# A nanobody against the helix and strand of a toxin 35 domain

The surface this nanobody covers is mainly a helix and a neighbouring strand on a bacterial toxin 35 domain-containing protein from Bacillota. The helix mixes hydrophobic, polar and charged side chains, while the strand offers backbone groups for hydrogen bonding.

Target sequence: MEVKKSNHHWEKLVPDKNWGKIKEMIIDVVQNGADIPYKSVSSRVKMVNGYLVQVTYKKLPDGTIRISDAWVK

Starting nanobody: QVQLQESGGGLVQAGGSLRLSCAVSGSLSSITYLGWYRQAPGKQREFVASISRSGYTKYRDSVKGRFTISRDNAKNTVYLQMNSLKPEDTAVYYCNATELDLQNWEIKGNYWGQGTQVTVSS

Predicted structure:
């Protein structure tokens, strides 16, 4: 899980990089965002406080969603 | 498997109150958060309030102090008490139950009700 990398720009939305808030934003994007084409993986985007947040994920055979990456655009 | 059914929506004048209920069928034992979201026409669905398994609550800033989320585990029901309603609160309100595995970055379950309309007239 690479969401903490500096090139993911979380400081734009969460200046103190509070990990709990970042997780909540990522979950919200998966639950309530719009599907978007991205490489060969499943992805969603949502506008969060003026910035687009993108999340990539895999849907497992049992229906579980496994989040793979997320960043602020 | 979890099913959710909302009730308690309706038409109310500004300044009034409504209490929404969400009956949950199935076990709550695996559910991480129960919550309420709302969606007005042409807008993104937005978070309103949530309550964790341990009872911690969170609220959208614009409803804090006016809305109260609570749960009754014996009745498998979650409530949203809405006071001091404003026309801006007009939306379809959805109950949500989410099962998370936060250590593994997984959403194990994500369950939505059918929604209940709340209309606040000026």
């Amino acid at each position: 899980m690479e969401v903490k990398k500096s090139n993911h720009h979380w400081e734009k939305l969460v200046p103190d990089k509070n990990w709990g808030k970042i997780k909540e934003m990522i979950i919200d994007v998966v639950q309530n965002g719009a599907d978007i084409p991205y490489k060969s993986v499943s992805s969603r985007v949502k506008m969060v406080n003026g910035y687009l947040v993108q999340v990539t994920y895999k849907k497992l055979p049992d229906g579980t969603i496994r989040i793979s990456d997320a960043w602020v655009k | 498997q979890v099913q959710l059914q909302e009730s308690g929506g309706g038409l109310v004048q500004a300044g009034g109150s409504l209490r929404l209920s969400c009956a949950v069928s199935g076990s709550l034992s695996s559910i991480t958060y129960l919550g309420w979201y709302r969606q007005a026409p042409g807008k993104q669905r937005e978070f309103v309030a949530s309550i964790s398994r341990s009872g911690y609550t969170k609220y959208r800033d614009s409803v804090k102090g006016r809305f109260t989320i609570s749960r009754d585990n014996a009745k498998n029901t979650v409530y949203l008490q809405m006071n001091s309603l404003k026309p801006e609160d007009t939306a379809v309100y959805y109950c949500n139950a989410t099962e998370l595995d936060l250590q593994n970055w997984e959403i194990k379950g994500n369950y939505w009700g059918q929604g209940t309309q709340v209309t606040v007239s000026s």

In the starting design, CDR3 residues W105 and I107 form backbone hydrogen bonds with target strand residues I67 and I65, and E106 makes a salt bridge with target R66. T98 and N110 hydrogen-bond to Q31 on the target helix. Residues not marked as the target's belong to the nanobody. All structures and effects on binding here come from calculation, not experiment.

## CDR3 against the helix and strand

The CDR3 variant L100A/W105L outperforms the starting design in silico. A100 only grazes target I27, where leucine rested. L105 keeps the backbone bond to target I67, gives up target W19 and I26, and reaches target V3. Nearby, L102 gains a backbone hydrogen bond to target K23. Smaller side chains may let the loop settle differently, though neither change is isolated. This becomes the working design.

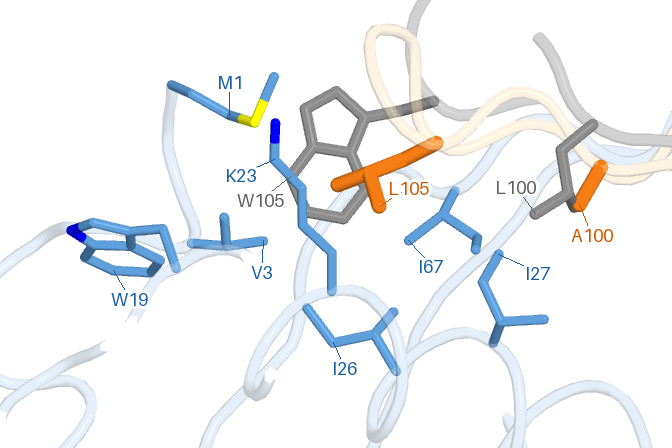
W105L and L100A among target M1, V3, W19, K23, I26, I27 and I67, with old side chains gray, new ones orange and target residues blue. In every panel, a dashed line is a polar contact in that particular model; only those that persist from model to model count as bonds in the text.

A100K/I107M, also in CDR3, is expected to reduce affinity. K100 reaches target I27, while M107 leaves that residue and touches target I65. N110 loses its hydrogen bond to target Q31. A charge beside a hydrophobic residue may be costly, as may the more flexible methionine.

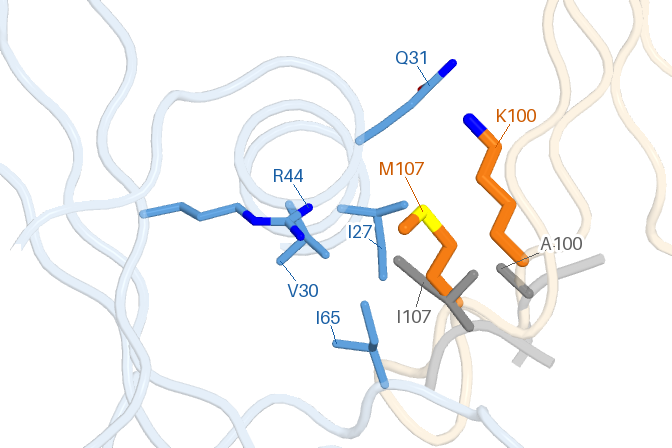
I107M and A100K near target I27, V30, Q31 and I65.

L105A/N110M is strongly disfavored by the calculation. Previously, L105 lay against target M1, V3, K23 and I67, and N110 bonded to target Q31. The variant cannot be placed reliably on the target, so its contacts are unknown. Removing hydrophobic bulk and a polar partner together is a plausible cause.

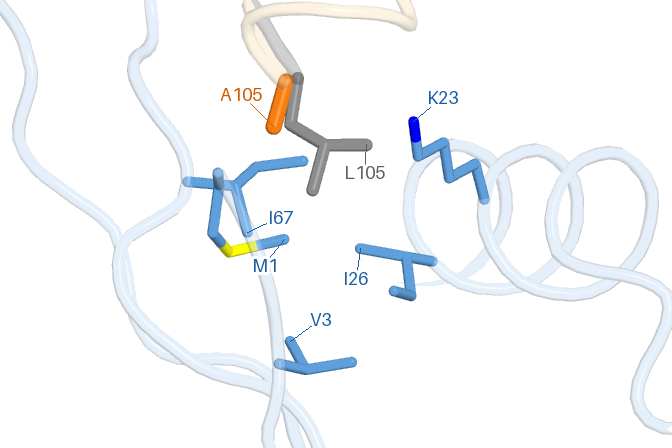
L105A with target M1, V3, K23, I26 and I67.

## The three loops around the helix

Y33I/N110L, spanning CDR1 and CDR3, underperforms in silico. Position 33 moves its contact from target E24 to target I27 and D28. L110 still touches target Q31, but its side chain cannot hydrogen-bond as asparagine did. New bonds from S52 and S54 to target E24 apparently do not compensate.

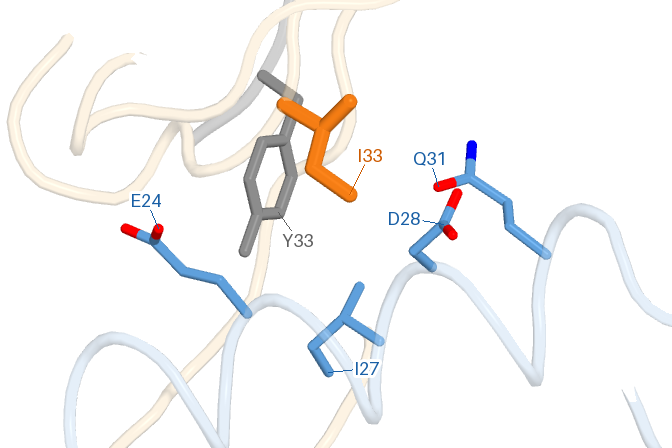
Y33I beside target E24, I27, D28 and Q31.

Y56V/L105V is predicted to be harmful. In CDR2, position 56 loses a faint contact with target E24. V105 keeps its backbone bond but exchanges target M1 and V3 for target I26 and I27. Either shortened side chain could be responsible.

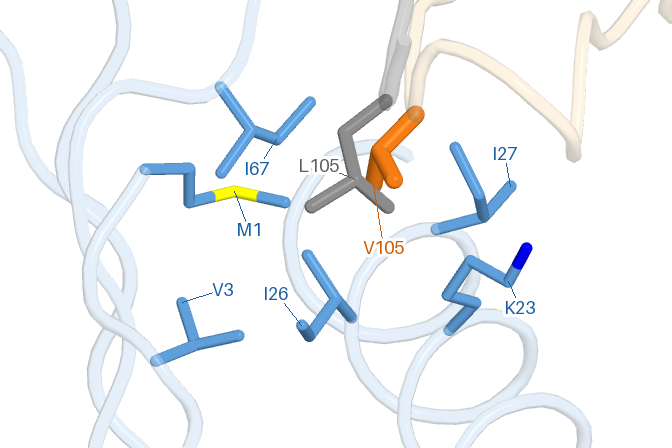
L105V among target M1, V3, K23, I26, I27 and I67.

T98V, in CDR3, is expected to enhance affinity. Replacing a hydroxyl with a methyl removes the hydrogen bond to target Q31 and leaves only a light touch, while N96 gains a bond to that glutamine. Perhaps asparagine is the better-placed partner, leaving position 98 free to be nonpolar. The working design now includes V98.

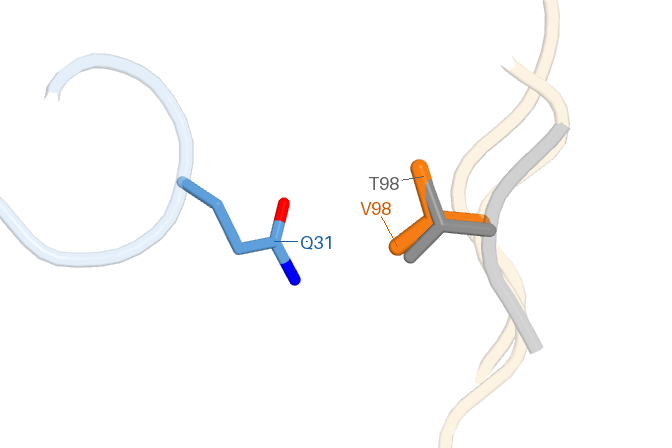
T98V next to target Q31.

L105V on its own is expected to hurt. Valine retains target K23, I26 and I67 and trades target M1 for W19, while L102 loses contact with target I27. Since the backbone bond survives, the likely difficulty is that valine, one carbon smaller, fills this site less well.

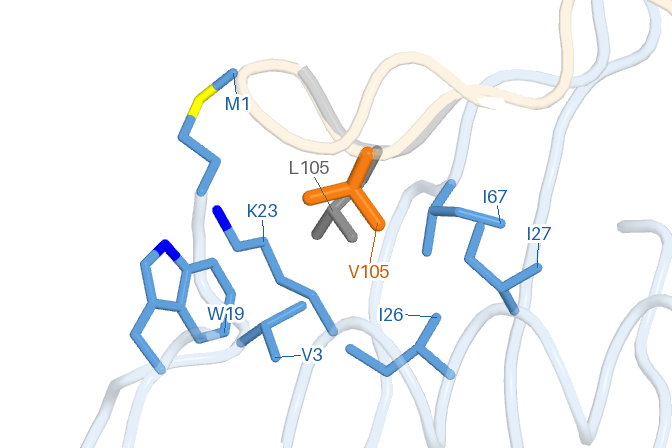
L105V with target M1, W19, K23, I26, I27 and I67.

S54G, in CDR2, is predicted to be harmless but brings no gain. Neither residue holds a steady contact with the target here, and a new contact between A100 and target I27 makes no evident difference. The working design keeps serine.

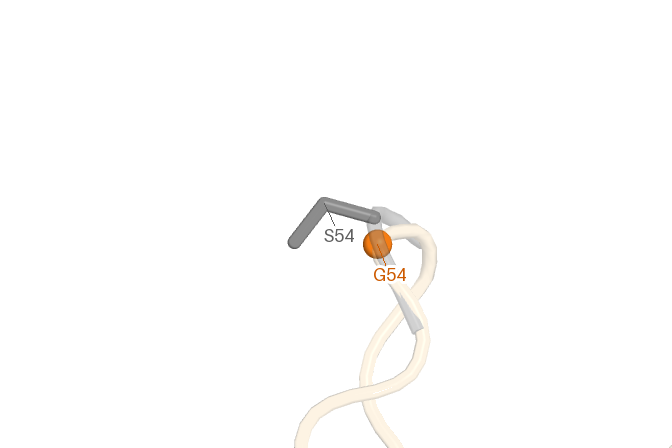
S54G, with no target residue close enough to draw.

The CDR3 change Q103P leaves the prediction essentially unchanged. Glutamine and proline both just brush target M1 and K23, although L105 picks up target V3. The loop seems to tolerate proline's restricted backbone here, but the change is not kept.

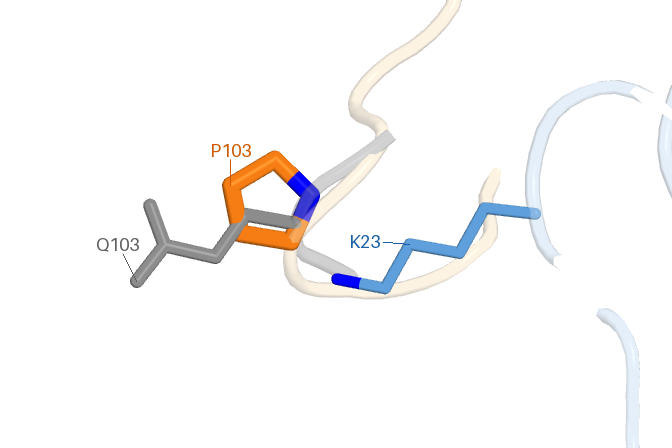
Q103P near target K23.

Y33N/I107A is disfavored by the calculation. N33 hydrogen-bonds to the backbone of target E24, replacing tyrosine's contact with target I27. A107 keeps its backbone bond but no longer rests against target V30 and I65. The nanobody shifts, and N96 loses its bond to target Q31. Both changes remove hydrophobic surface, which may explain the result.

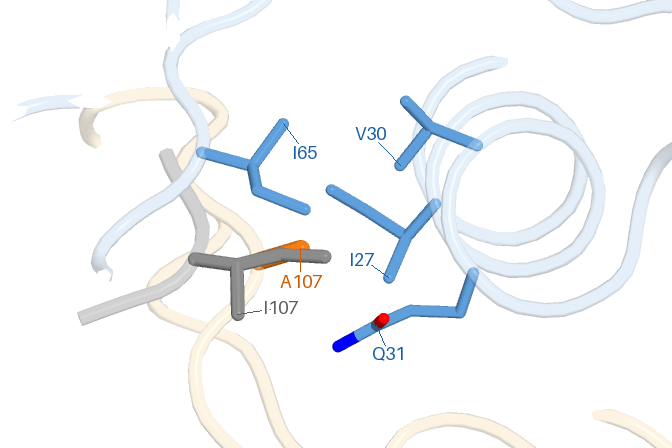
I107A with target I27, V30, Q31 and I65.

Y33K/K58H, in CDR1 and CDR2, underperforms by a wide margin in silico. K33 leaves target I27, bonds to target Q31 and takes over the salt bridge to target D28 from position 58, where histidine makes no lasting contact. N110 loses its bond to target Q31. The added polar contacts seem a poor exchange for the original arrangement.

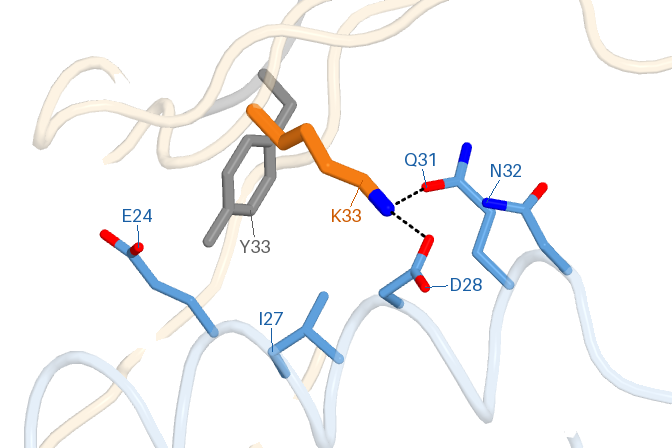
Y33K beside target E24, I27, D28, Q31 and N32.

## The strand edge and the adjoining helix face

Within CDR3, N96D/L105I is expected to reduce affinity sharply. D96 loses the hydrogen bond to target Q31, perhaps because aspartate lacks asparagine's donor group. I105 keeps target I67 and gains target W19, but loses target M1, K23 and I26. This variant alone cannot separate the two effects.

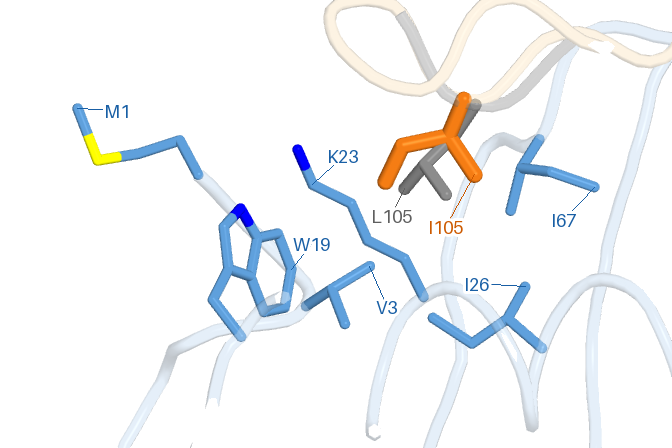
L105I among target M1, V3, W19, K23, I26 and I67.

K108R is neutral in the calculation. Both side chains at this CDR3 position only skim target T64, so swapping one long, positive residue for another changes little. Lysine stays.

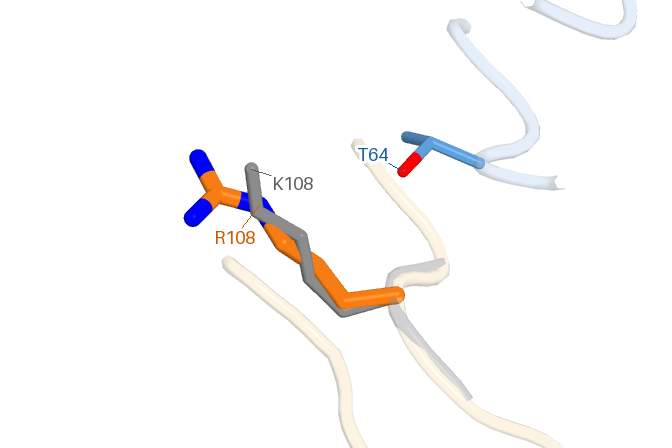
K108R next to target T64.

S54G/T57I/K58T/I107Y, combining CDR2 and CDR3 changes, is predicted to be helpful. Y107 keeps isoleucine's contacts with target I27, V30 and I65, and also touches and hydrogen-bonds to target Q31. The G54 backbone bonds to target E24, and Y33 gains contacts with target E24 and D28. Position 57 still has no steady contact, while T58 gives up the salt bridge to target D28.

Tyrosine's ring and hydroxyl plausibly suit this partly hydrophobic, partly polar patch, but the gain belongs to the set. All four changes enter the working design.

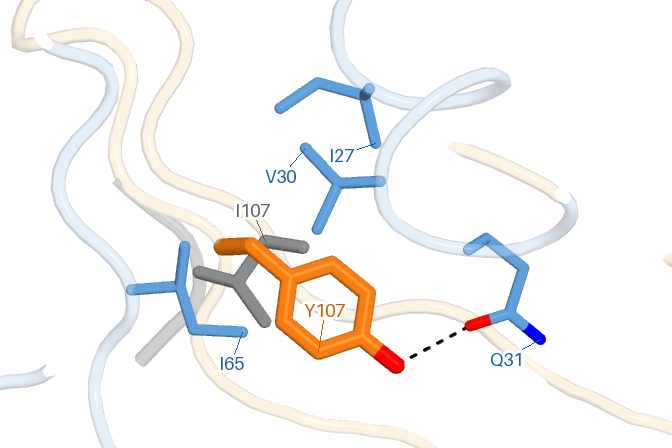
I107Y with target I27, V30, Q31 and I65.

Y33G/L105I underperforms this working design in silico. Glycine loses tyrosine's contacts with target E24, I27 and D28, whereas I105 keeps leucine's contacts and adds target W19. Elsewhere, V98 loses contact with target Q31 and Y107 loses its hydrogen bond there, suggesting a looser fit along the helix.

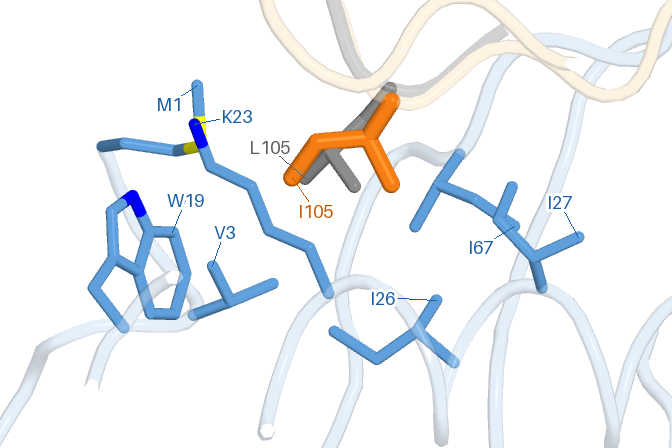
L105I near target W19, K23, I26, I27 and I67.

L105I alone is expected neither to help nor to hurt. Isoleucine again holds target K23, I26 and I67 and adds target W19. This points to Y33G as the harmful change in the preceding pair. It also casts suspicion on N96D, though that variant came from a different working design. Leucine is retained.

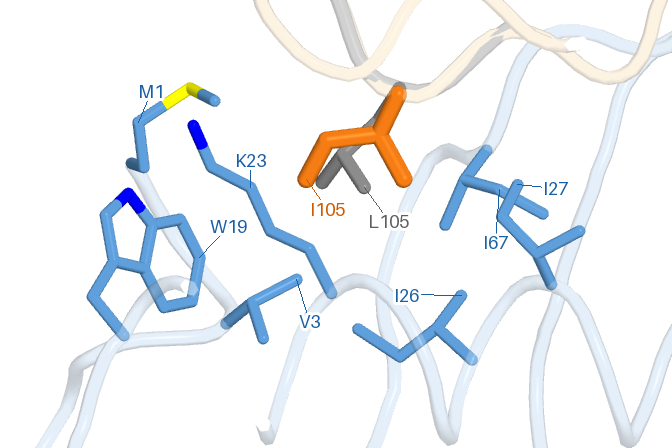
L105I surrounded by target M1, V3, W19, K23, I26, I27 and I67.

E106G, in CDR3, is predicted to be very harmful. Glutamate lay against target T64 and R66 and formed a salt bridge with the arginine. With glycine, no trustworthy binding arrangement emerges, and the change is dropped. Losing the charge pair may matter, as may added flexibility between two residues that bond to the target strand.

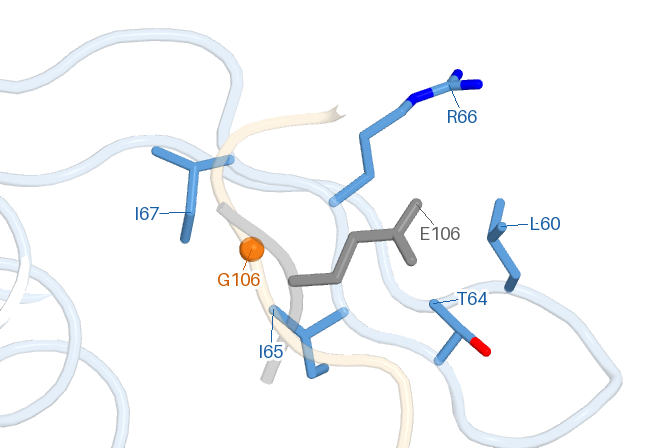
E106G beside target L60, T64, I65, R66 and I67.

## The whole interface

The best design carries S54G/T57I/K58T/T98V/L100A/W105L/I107Y. It far outperforms the starting nanobody in silico, and its interface is predicted with confidence.

Final sequence: QVQLQESGGGLVQAGGSLRLSCAVSGSLSSITYLGWYRQAPGKQREFVASISRGGYITYRDSVKGRFTISRDNAKNTVYLQMNSLKPEDTAVYYCNAVEADLQNLEYKGNYWGQGTQVTVSS

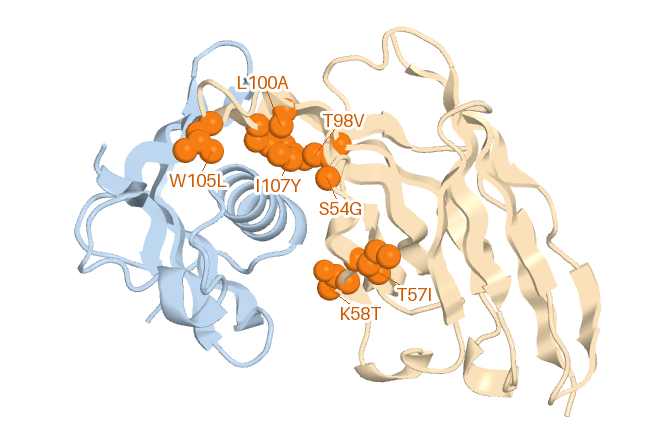
The final complex, with the target pale blue, the nanobody pale orange and side chains that differ from the start as orange spheres.

The predictions favor a CDR3 that pairs its backbone with target I65 and I67. Along that stretch, they favor leucine or isoleucine at 105, glutamate at 106 opposite target R66, and tyrosine at 107, the latter tested only alongside the CDR2 changes.

On the helix, they favor Y33 across target E24, I27 and D28, small nonpolar residues at 98 and 100, and asparagines at 96 and 110 as partners for target Q31. The evidence for 96, 100 and 110 comes only from combined changes. Positions 54, 103 and 108 tolerate the substitutions tried.

The clearest changes to avoid are glycine at 106 or 33 and valine at 105. Every variant that replaces Y33, N96 or N110 is disfavored, even when new contacts appear elsewhere.